Researcher: The target is a bacterial Holliday junction resolvase: MIRLTIPGEPVAKGRPRVLKTGTTYTPKKTKNYETLVKEIYVLQHNEPPMEGELFLELKAYFSIPKSAPKKKQAAMIREEIRPTKKPDIDNLVKTVTDALNTLAYRDDSQIVEARVGKYYSEQPRVEIIIQSIEKGEAI

The starting minibinder is: MKAINKQRELLLAFMTTFTAESYRDDLRRAIKLAEELVRLTAGNSSARARRIKRAAERIIRVFEDELQ

Co-folded model of the target and the binder:
């Protein structure tokens, strides 16, 4: 099992832009966030890449707007109000999973199940858990 | 207990650096913690310590870029 925390406001992979010449590029802010995810993983883990079928949990915690009324801020802390702003869940997942290729696992195609949520918190961050799918429980 | 426990403490502090009070102050604190990781690993020639040092150096550059 791998547990990872990326401090700071969640950032998502920007949509590649196509220039007149047909060239694409990734915005600098997205590239920096991918680097941050990779290097924080290296700081915390030294294990070989995980093999086999994996489950991903990703919780993105956004900063609480100080300009919001105090009652609304309290509801955000209690998870009664959740973010409906960019970045989108799918873009958050893609940024994190691309960053961890060849590090936590060889390829993000190994992730066969995921749970993803967006929340407010007084500590903005992204929390990630990656673990092998346990067999056999069933029924 | 020494370098290993200090490194773990710095990593934990780094994970909780951002409090949303001031993004720029949070960045400065995170840079300071990463610089301390660089110092703790600078005299250690093990492959793991060199990876940590390089990772911390890259994180410093990312956060310095954000401060510009």
């Amino acid at each position: 099992m791998i547990r990872l925390t990326i401090p700071g406001e969640p950032v998502a992979k920007g949509r590649p832009r196509v220039l007149k010449t047909g060239t694409t590029y990734t915005p600098k802010k997205t590239k920096n966030y991918e680097t941050l995810v990779k290097e924080i993983y290296v700081l915390q883990h030294n294990e070989p890449p995980m093999e086999g079928e994996l489950f991903l949990e990703l919780k993105a915690y956004f900063s609480i707007p100080k300009s919001a009324p105090k009652k609304k801020q309290a509801a955000m802390i209690r998870e009664e109000i959740r973010p409906t702003k960019k970045p989108d869940i799918d873009n958050l997942v893609k940024t994190v999973t691309d960053a961890l290729n060849t590090l936590a696992y060889r390829d993000d195609s190994q992730i066969v199940e995921a749970r993803v949520g967006k929340y407010y918190s007084e500590q903005p961050r992204v929390e990630i858990i990656i673990q092998s799918i346990e067999k056999g429980e069933a029924i | 207990m020494k370098a290993i426990n200090k490194q773990r403490e710095l990593l934990l502090a780094f994970m909780t650096t951002f409090t949303a009070e001031s993004y720029r102050d949070d960045l400065r604190r995170a840079i300071k913690l990463a610089e301390e990781l660089v110092r703790l690993t600078a005299g250690n020639s093990s492959a793991r310590a060199r990876r940590i040092k390089r990772a911390a150096e890259r994180i410093i550059r990312v956060f310095e870029d954000e401060l510009q």

Modeller: All structures and outcomes here are computed from predicted interfaces, not measured.

Researcher: Rate M15S+D65H: helps, hurts, or neutral?

Modeller: It hurts badly in the prediction. Binder M15, in helix 1, rests against target T5, P7, I40 and Q44, while binder D65 only grazes target K28 and N32. The candidate cannot be placed reliably. Serine probably leaves that largely nonpolar patch uncovered, though either substitution could contribute.

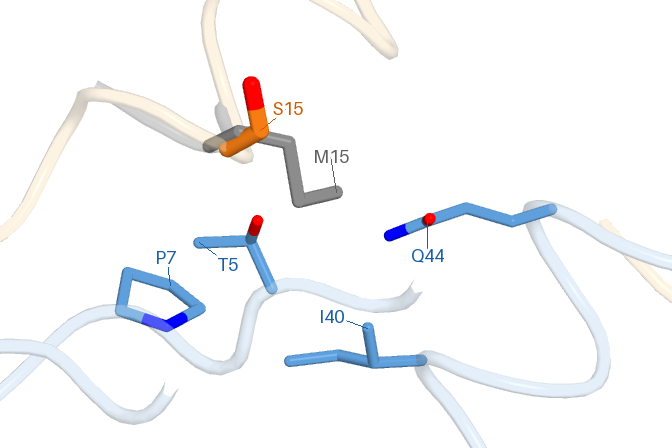
M15S laid onto the parent's pose near target T5, P7, I40 and Q44, with the old side chain gray, the new orange and target residues blue. Here and below, any dashes link polar atoms that lie close in one sampled model; some don't hold up in repeat predictions, and the text doesn't count them.

Researcher: Does L11E+R48P bind more tightly than the parent sequence?

Modeller: No; predicted binding is weaker. Binder R48 hydrogen-bonds to the target backbone at V42, L43 and H45, whereas proline makes no lasting contact. Binder L11 leans on target L43, which glutamate hardly reaches. A new hydrogen bond from binder R51 to the backbone of target H45 apparently cannot compensate.

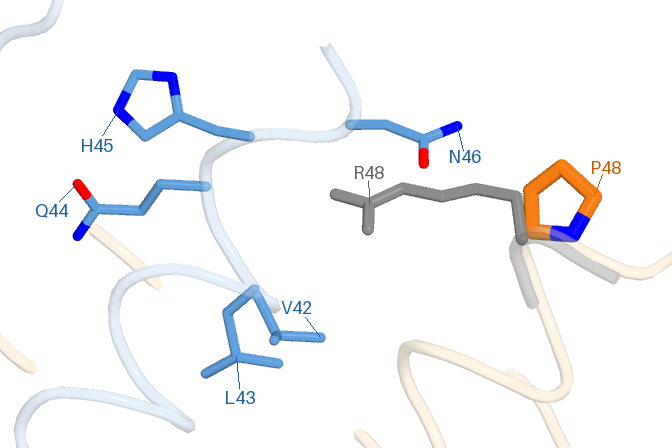
R48P beside target V42, L43, H45 and N46.

Researcher: Tell me if L11I+A55K compromises binding.

Modeller: Yes, predicted binding is severely compromised, and the docking is uncertain. Binder A55, in helix 3, nestles among target E39, V42 and L43. Lysine probably crowds that space, although isoleucine at binder position 11 may also fit L43 poorly.

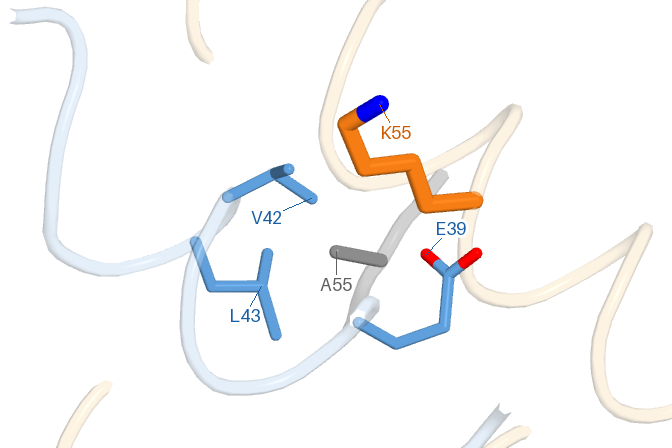
A55K beside target E39, V42 and L43.

Researcher: Say whether M15Y+A55N raises binding.

Modeller: It doesn't; it lowers predicted binding sharply, leaving no dependable arrangement. A rigid ring replaces flexible methionine by target P7 and I40, and a larger, polar amide replaces alanine by target V42 and L43. Either could spoil the fit.

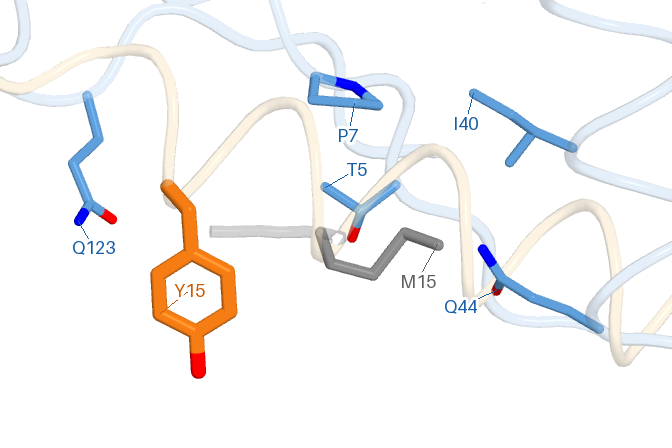
M15Y laid onto the parent's pose near target T5, P7, I40 and Q44.

Researcher: Does L11W+R51Y help, hurt, or do neither?

Modeller: It is predicted to hurt greatly. Binder L11 meets target L43, while binder R51 lies against target V42 and hydrogen-bonds to N46. The bulky rings may not fit there, but the modelled complex is too uncertain to tell.

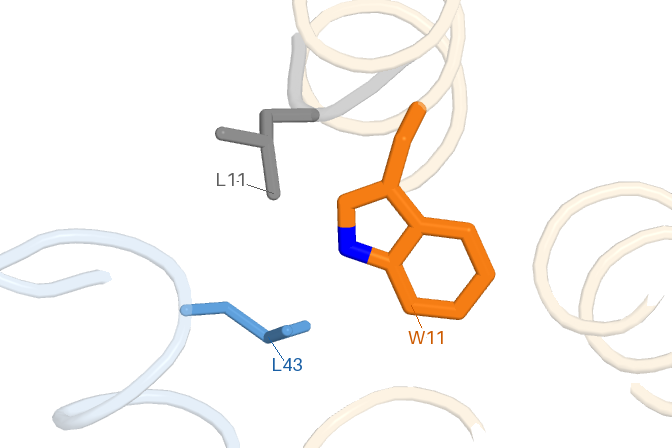
L11W laid onto the parent's pose near target L43.

Researcher: Does T19R+A55K bind the target more tightly?

Modeller: No; expected binding is far weaker, with no clear placement. Binder T19, in a loop, only brushes target E122 and P124. Both candidates containing A55K fare badly, suggesting that lysine is too large despite the nearby negative charge of target E39.

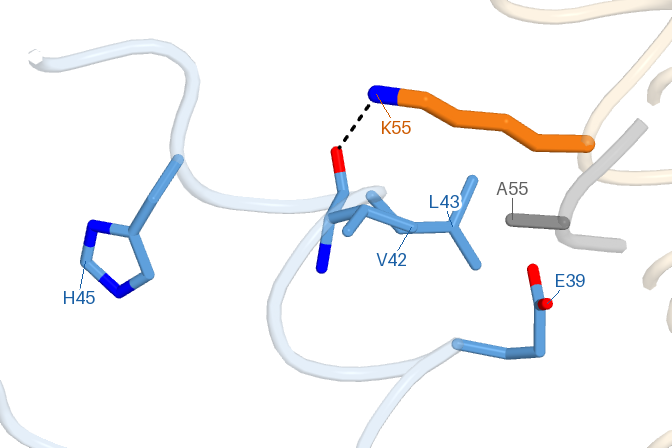
A55K beside target E39, V42, L43 and H45.

Researcher: Tell me if E21A+T41A compromises binding.

Modeller: It doesn't; it strengthens predicted binding, and this becomes the parent sequence. Binder E21, in the loop, only skims target K66, and its replacement has no persistent contact. Binder position 41, in helix 2, has none before or after. Alanine may favor that helix, but the contacts don't explain the gain.

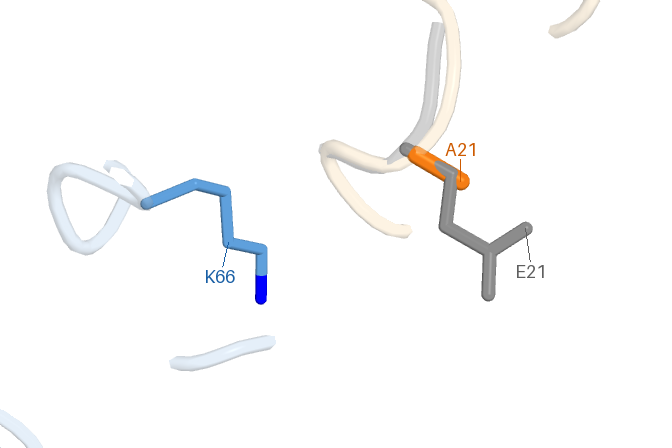
E21A near target K66.

Researcher: Say whether F14I+I59W raises binding.

Modeller: It doesn't; computed binding falls steeply, and the binder's position becomes doubtful. Binder F14 covers target P7 and I40, and binder I59 fits among target L36, E39, I40 and L43. Tryptophan could overfill this hydrophobic site, while isoleucine offers less surface than phenylalanine.

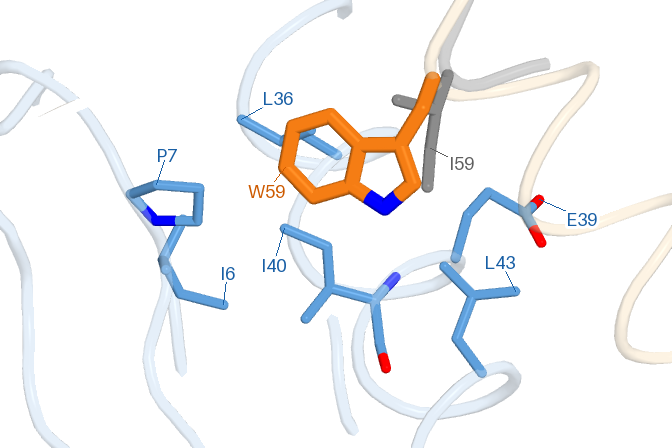
I59W laid onto the parent's pose near target L36, E39, I40 and L43.

Researcher: How does I4V+G43K rate: helpful, harmful, or neutral?

Modeller: About neutral in the prediction, so the parent sequence stays. Neither binder position engages the target consistently, before or after. Binder M15 loses contact with target T5 at little apparent cost.

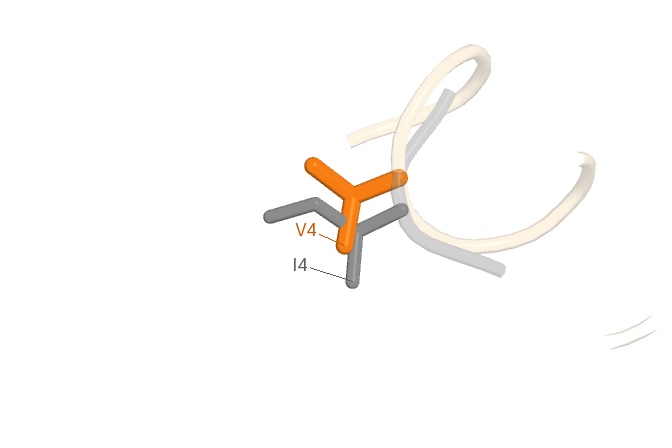
I4V, with no target residue close enough to draw.

Researcher: Does F18I+R58L bind more tightly than the parent sequence?

Modeller: No; modelled binding is much weaker, without a trustworthy pose. Binder F18 lies over target P7 and G8, and binder R58 forms a salt bridge with target E39. Leucine cannot pair with that charge, and isoleucine lacks the flat ring; either loss might matter.

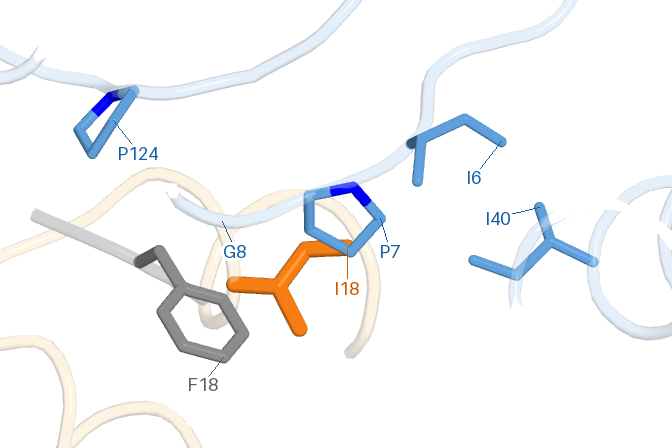
F18I laid onto the parent's pose near target P7 and G8.

Researcher: Does R48I+I59S compromise binding?

Modeller: Yes, heavily, according to the prediction, and no convincing complex emerges. Isoleucine's side chain cannot replace arginine's hydrogen bonds to the target backbone. Small, polar serine probably leaves target L36, I40 and L43 poorly covered.

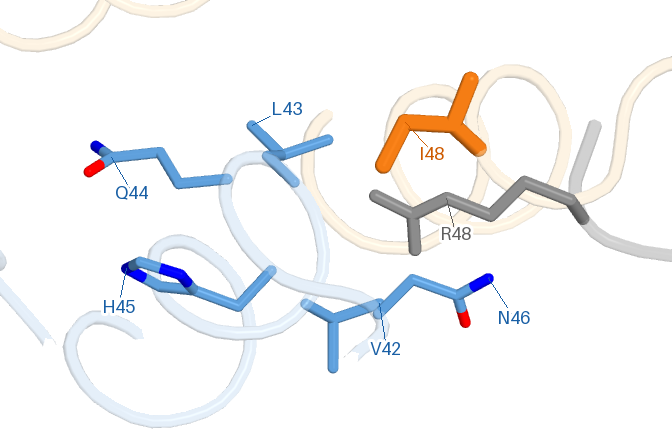
R48I laid onto the parent's pose near target V42, L43, H45 and N46.

Researcher: Say whether T16E+A21I raises binding.

Modeller: It doesn't; predicted binding drops a long way. Binder T16 just reaches target Q123, and neither new residue holds a contact. Binder F14 leaves target P7 and I40, and binder A20 leaves target P124, although binder D65 gains a hydrogen bond to target N32. The substitutions may disturb the loop and the end of helix 1.

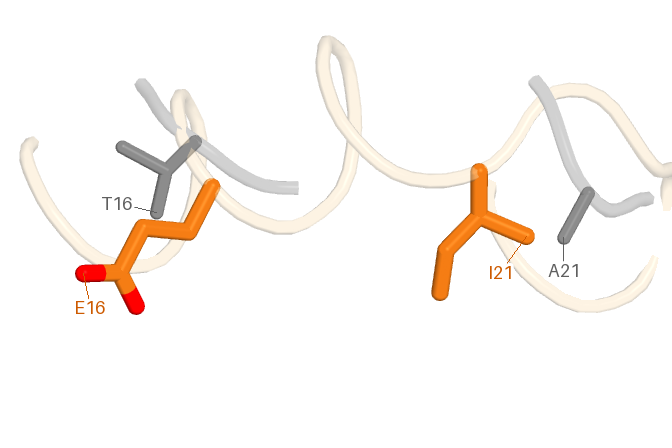
T16E+A21I, with the parent laid onto the new pose and no target residue close enough to draw.

Researcher: Rate A20I+F63Y: helps, hurts, or neutral?

Modeller: Roughly neutral as computed, so neither is kept. Binder position 20 trades target P124 for S63 and E122, adding a hydrogen bond from its backbone to target K66. Binder Y63 meets target L36 as phenylalanine does, and binder R51 gains a hydrogen bond to target N46. Both substituted sites seem to have some room.

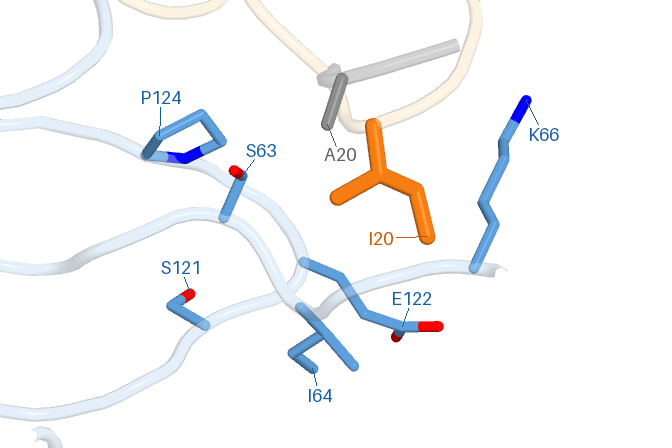
A20I near target S63, K66, E122 and P124.

Researcher: Does M15Y+F63M bind more tightly?

Modeller: No; predicted binding is far weaker. Binder Y15 keeps methionine's contacts with target T5 and Q44 and adds a hydrogen bond to Q44, while binder R51 gains one to target N46. But binder M63 scarcely reaches target L36. Losing the ring there may outweigh those bonds, though M15Y remains suspect because both candidates carrying it fare badly.

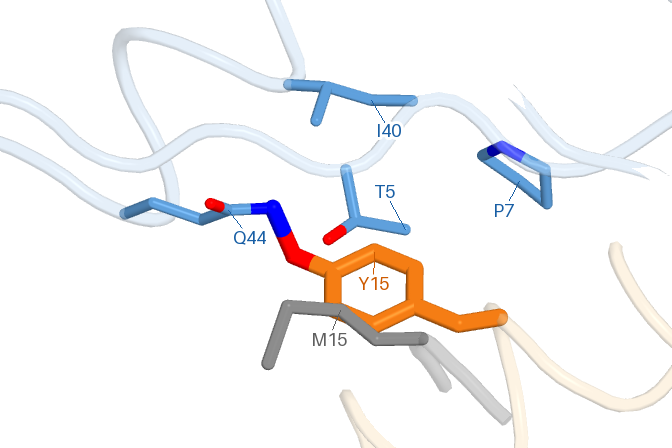
M15Y beside target T5, P7, I40 and Q44.

Researcher: Tell me if F14V+I59M compromises binding.

Modeller: Yes, modelled binding suffers greatly. Binder V14 loses target P7 and I40, and binder M59 keeps target L36 and I40 but loses E39 and L43. The pose shifts: binder F18 and Y23 pick up target P124 and E9 respectively, binder A20 leaves P124, and binder R48 loses its hydrogen bonds to the backbone of target V42 and H45. Poorer hydrophobic fit is a plausible cause.

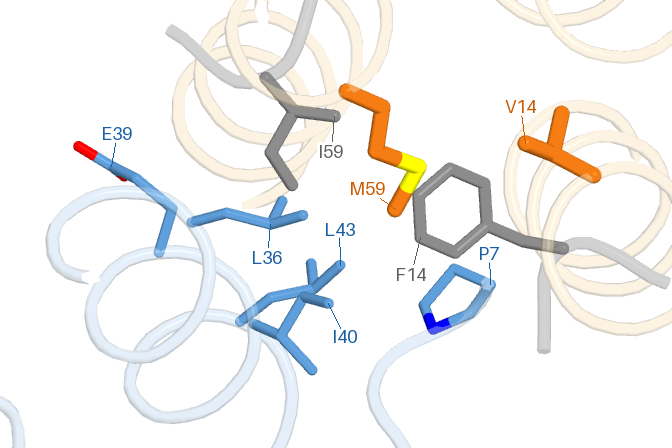
F14V+I59M near target P7, L36, E39, I40 and L43.

Researcher: Say whether F14Y+D65N raises binding.

Modeller: It does, by a large predicted margin, and this becomes the parent sequence. Binder Y14 gives up target P7 and I40, and binder N65, like aspartate, only grazes target K28 and N32, so their own contacts don't explain it. Elsewhere, binder R8 and L12 replace L11 against target L43, with R8 hydrogen-bonding to its backbone. Binder M15 loses target T5, and binder F18 loses target G8. Helix 1 may be settling more favorably, but neither substitution can be credited alone.

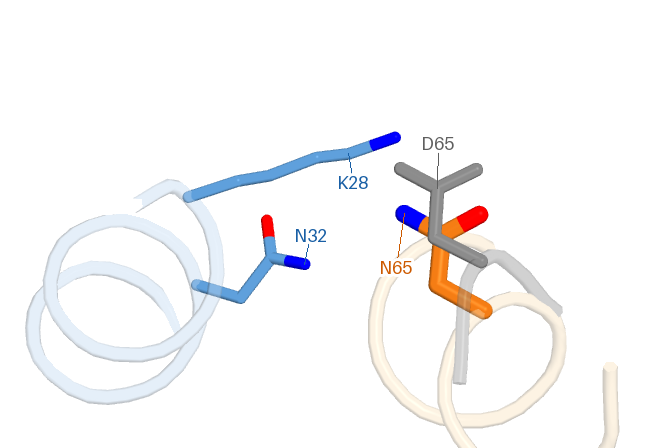
D65N near target K28 and N32.

Researcher: Is T16Q+R58Q helpful, harmful, or neutral?

Modeller: Essentially neutral in the prediction, so it isn't carried forward. Binder Q16 still touches target T5 but loses the hydrogen bond from its backbone to target Q123. Binder Q58 stays against target E39 without the salt bridge, while binder R51 exchanges contact with target V42 for a hydrogen bond to N46. The charge pair appears dispensable here.

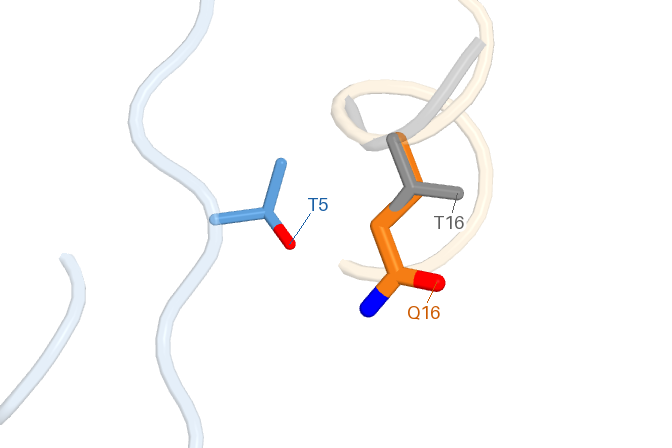
T16Q beside target T5.

Researcher: Which design is best overall?

Modeller: The one carrying F14Y+E21A+T41A+D65N. It is predicted to bind far better than the start, with a confidently modelled interface: MKAINKQRELLLAYMTTFTAASYRDDLRRAIKLAEELVRLAAGNSSARARRIKRAAERIIRVFENELQ

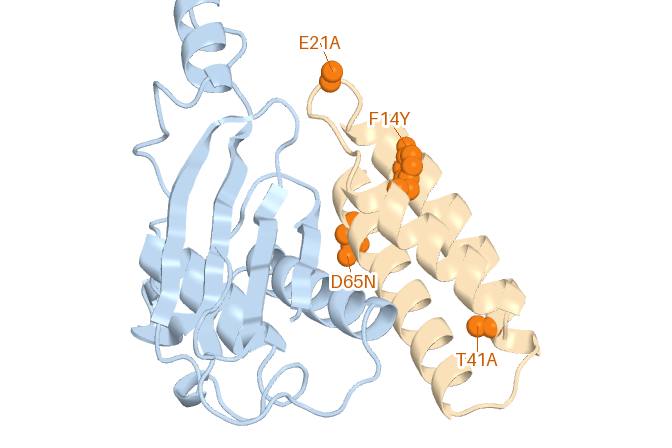
The final complex, with the target pale blue, the binder pale orange and side chains that differ from the start as orange spheres.

Researcher: What does this target want from a binder?

Modeller: The predictions favor closely fitted hydrophobic side chains along the target helix bearing L36, I40 and L43. Binder helix 3 supplies small A55, branched I52, I59 and V62, and a ring at 63, where phenylalanine or tyrosine appears acceptable. Binder R8 and R48 hydrogen-bond to the backbone near that target helix's end, while arginine or glutamine at binder position 58 can lie against target E39.

Alongside, the predictions favor nonpolar binder L12 against target L43, flexible binder M15 against target P7 and I40, and aromatic binder F18 over P7. The binder backbone at T16, F18 and A20 hydrogen-bonds to the target loop at E122 and Q123.

They disfavor candidates that enlarge binder A55, reshape I59, replace L11, M15, F18 or R48, or remove the ring at 14 or 63, and they also disfavor T16E+A21I. Because the substitutions come in pairs, each single-position preference is an inference. Both predicted gains preserve the hydrophobic face of helix 3 and introduce residues with little direct target contact.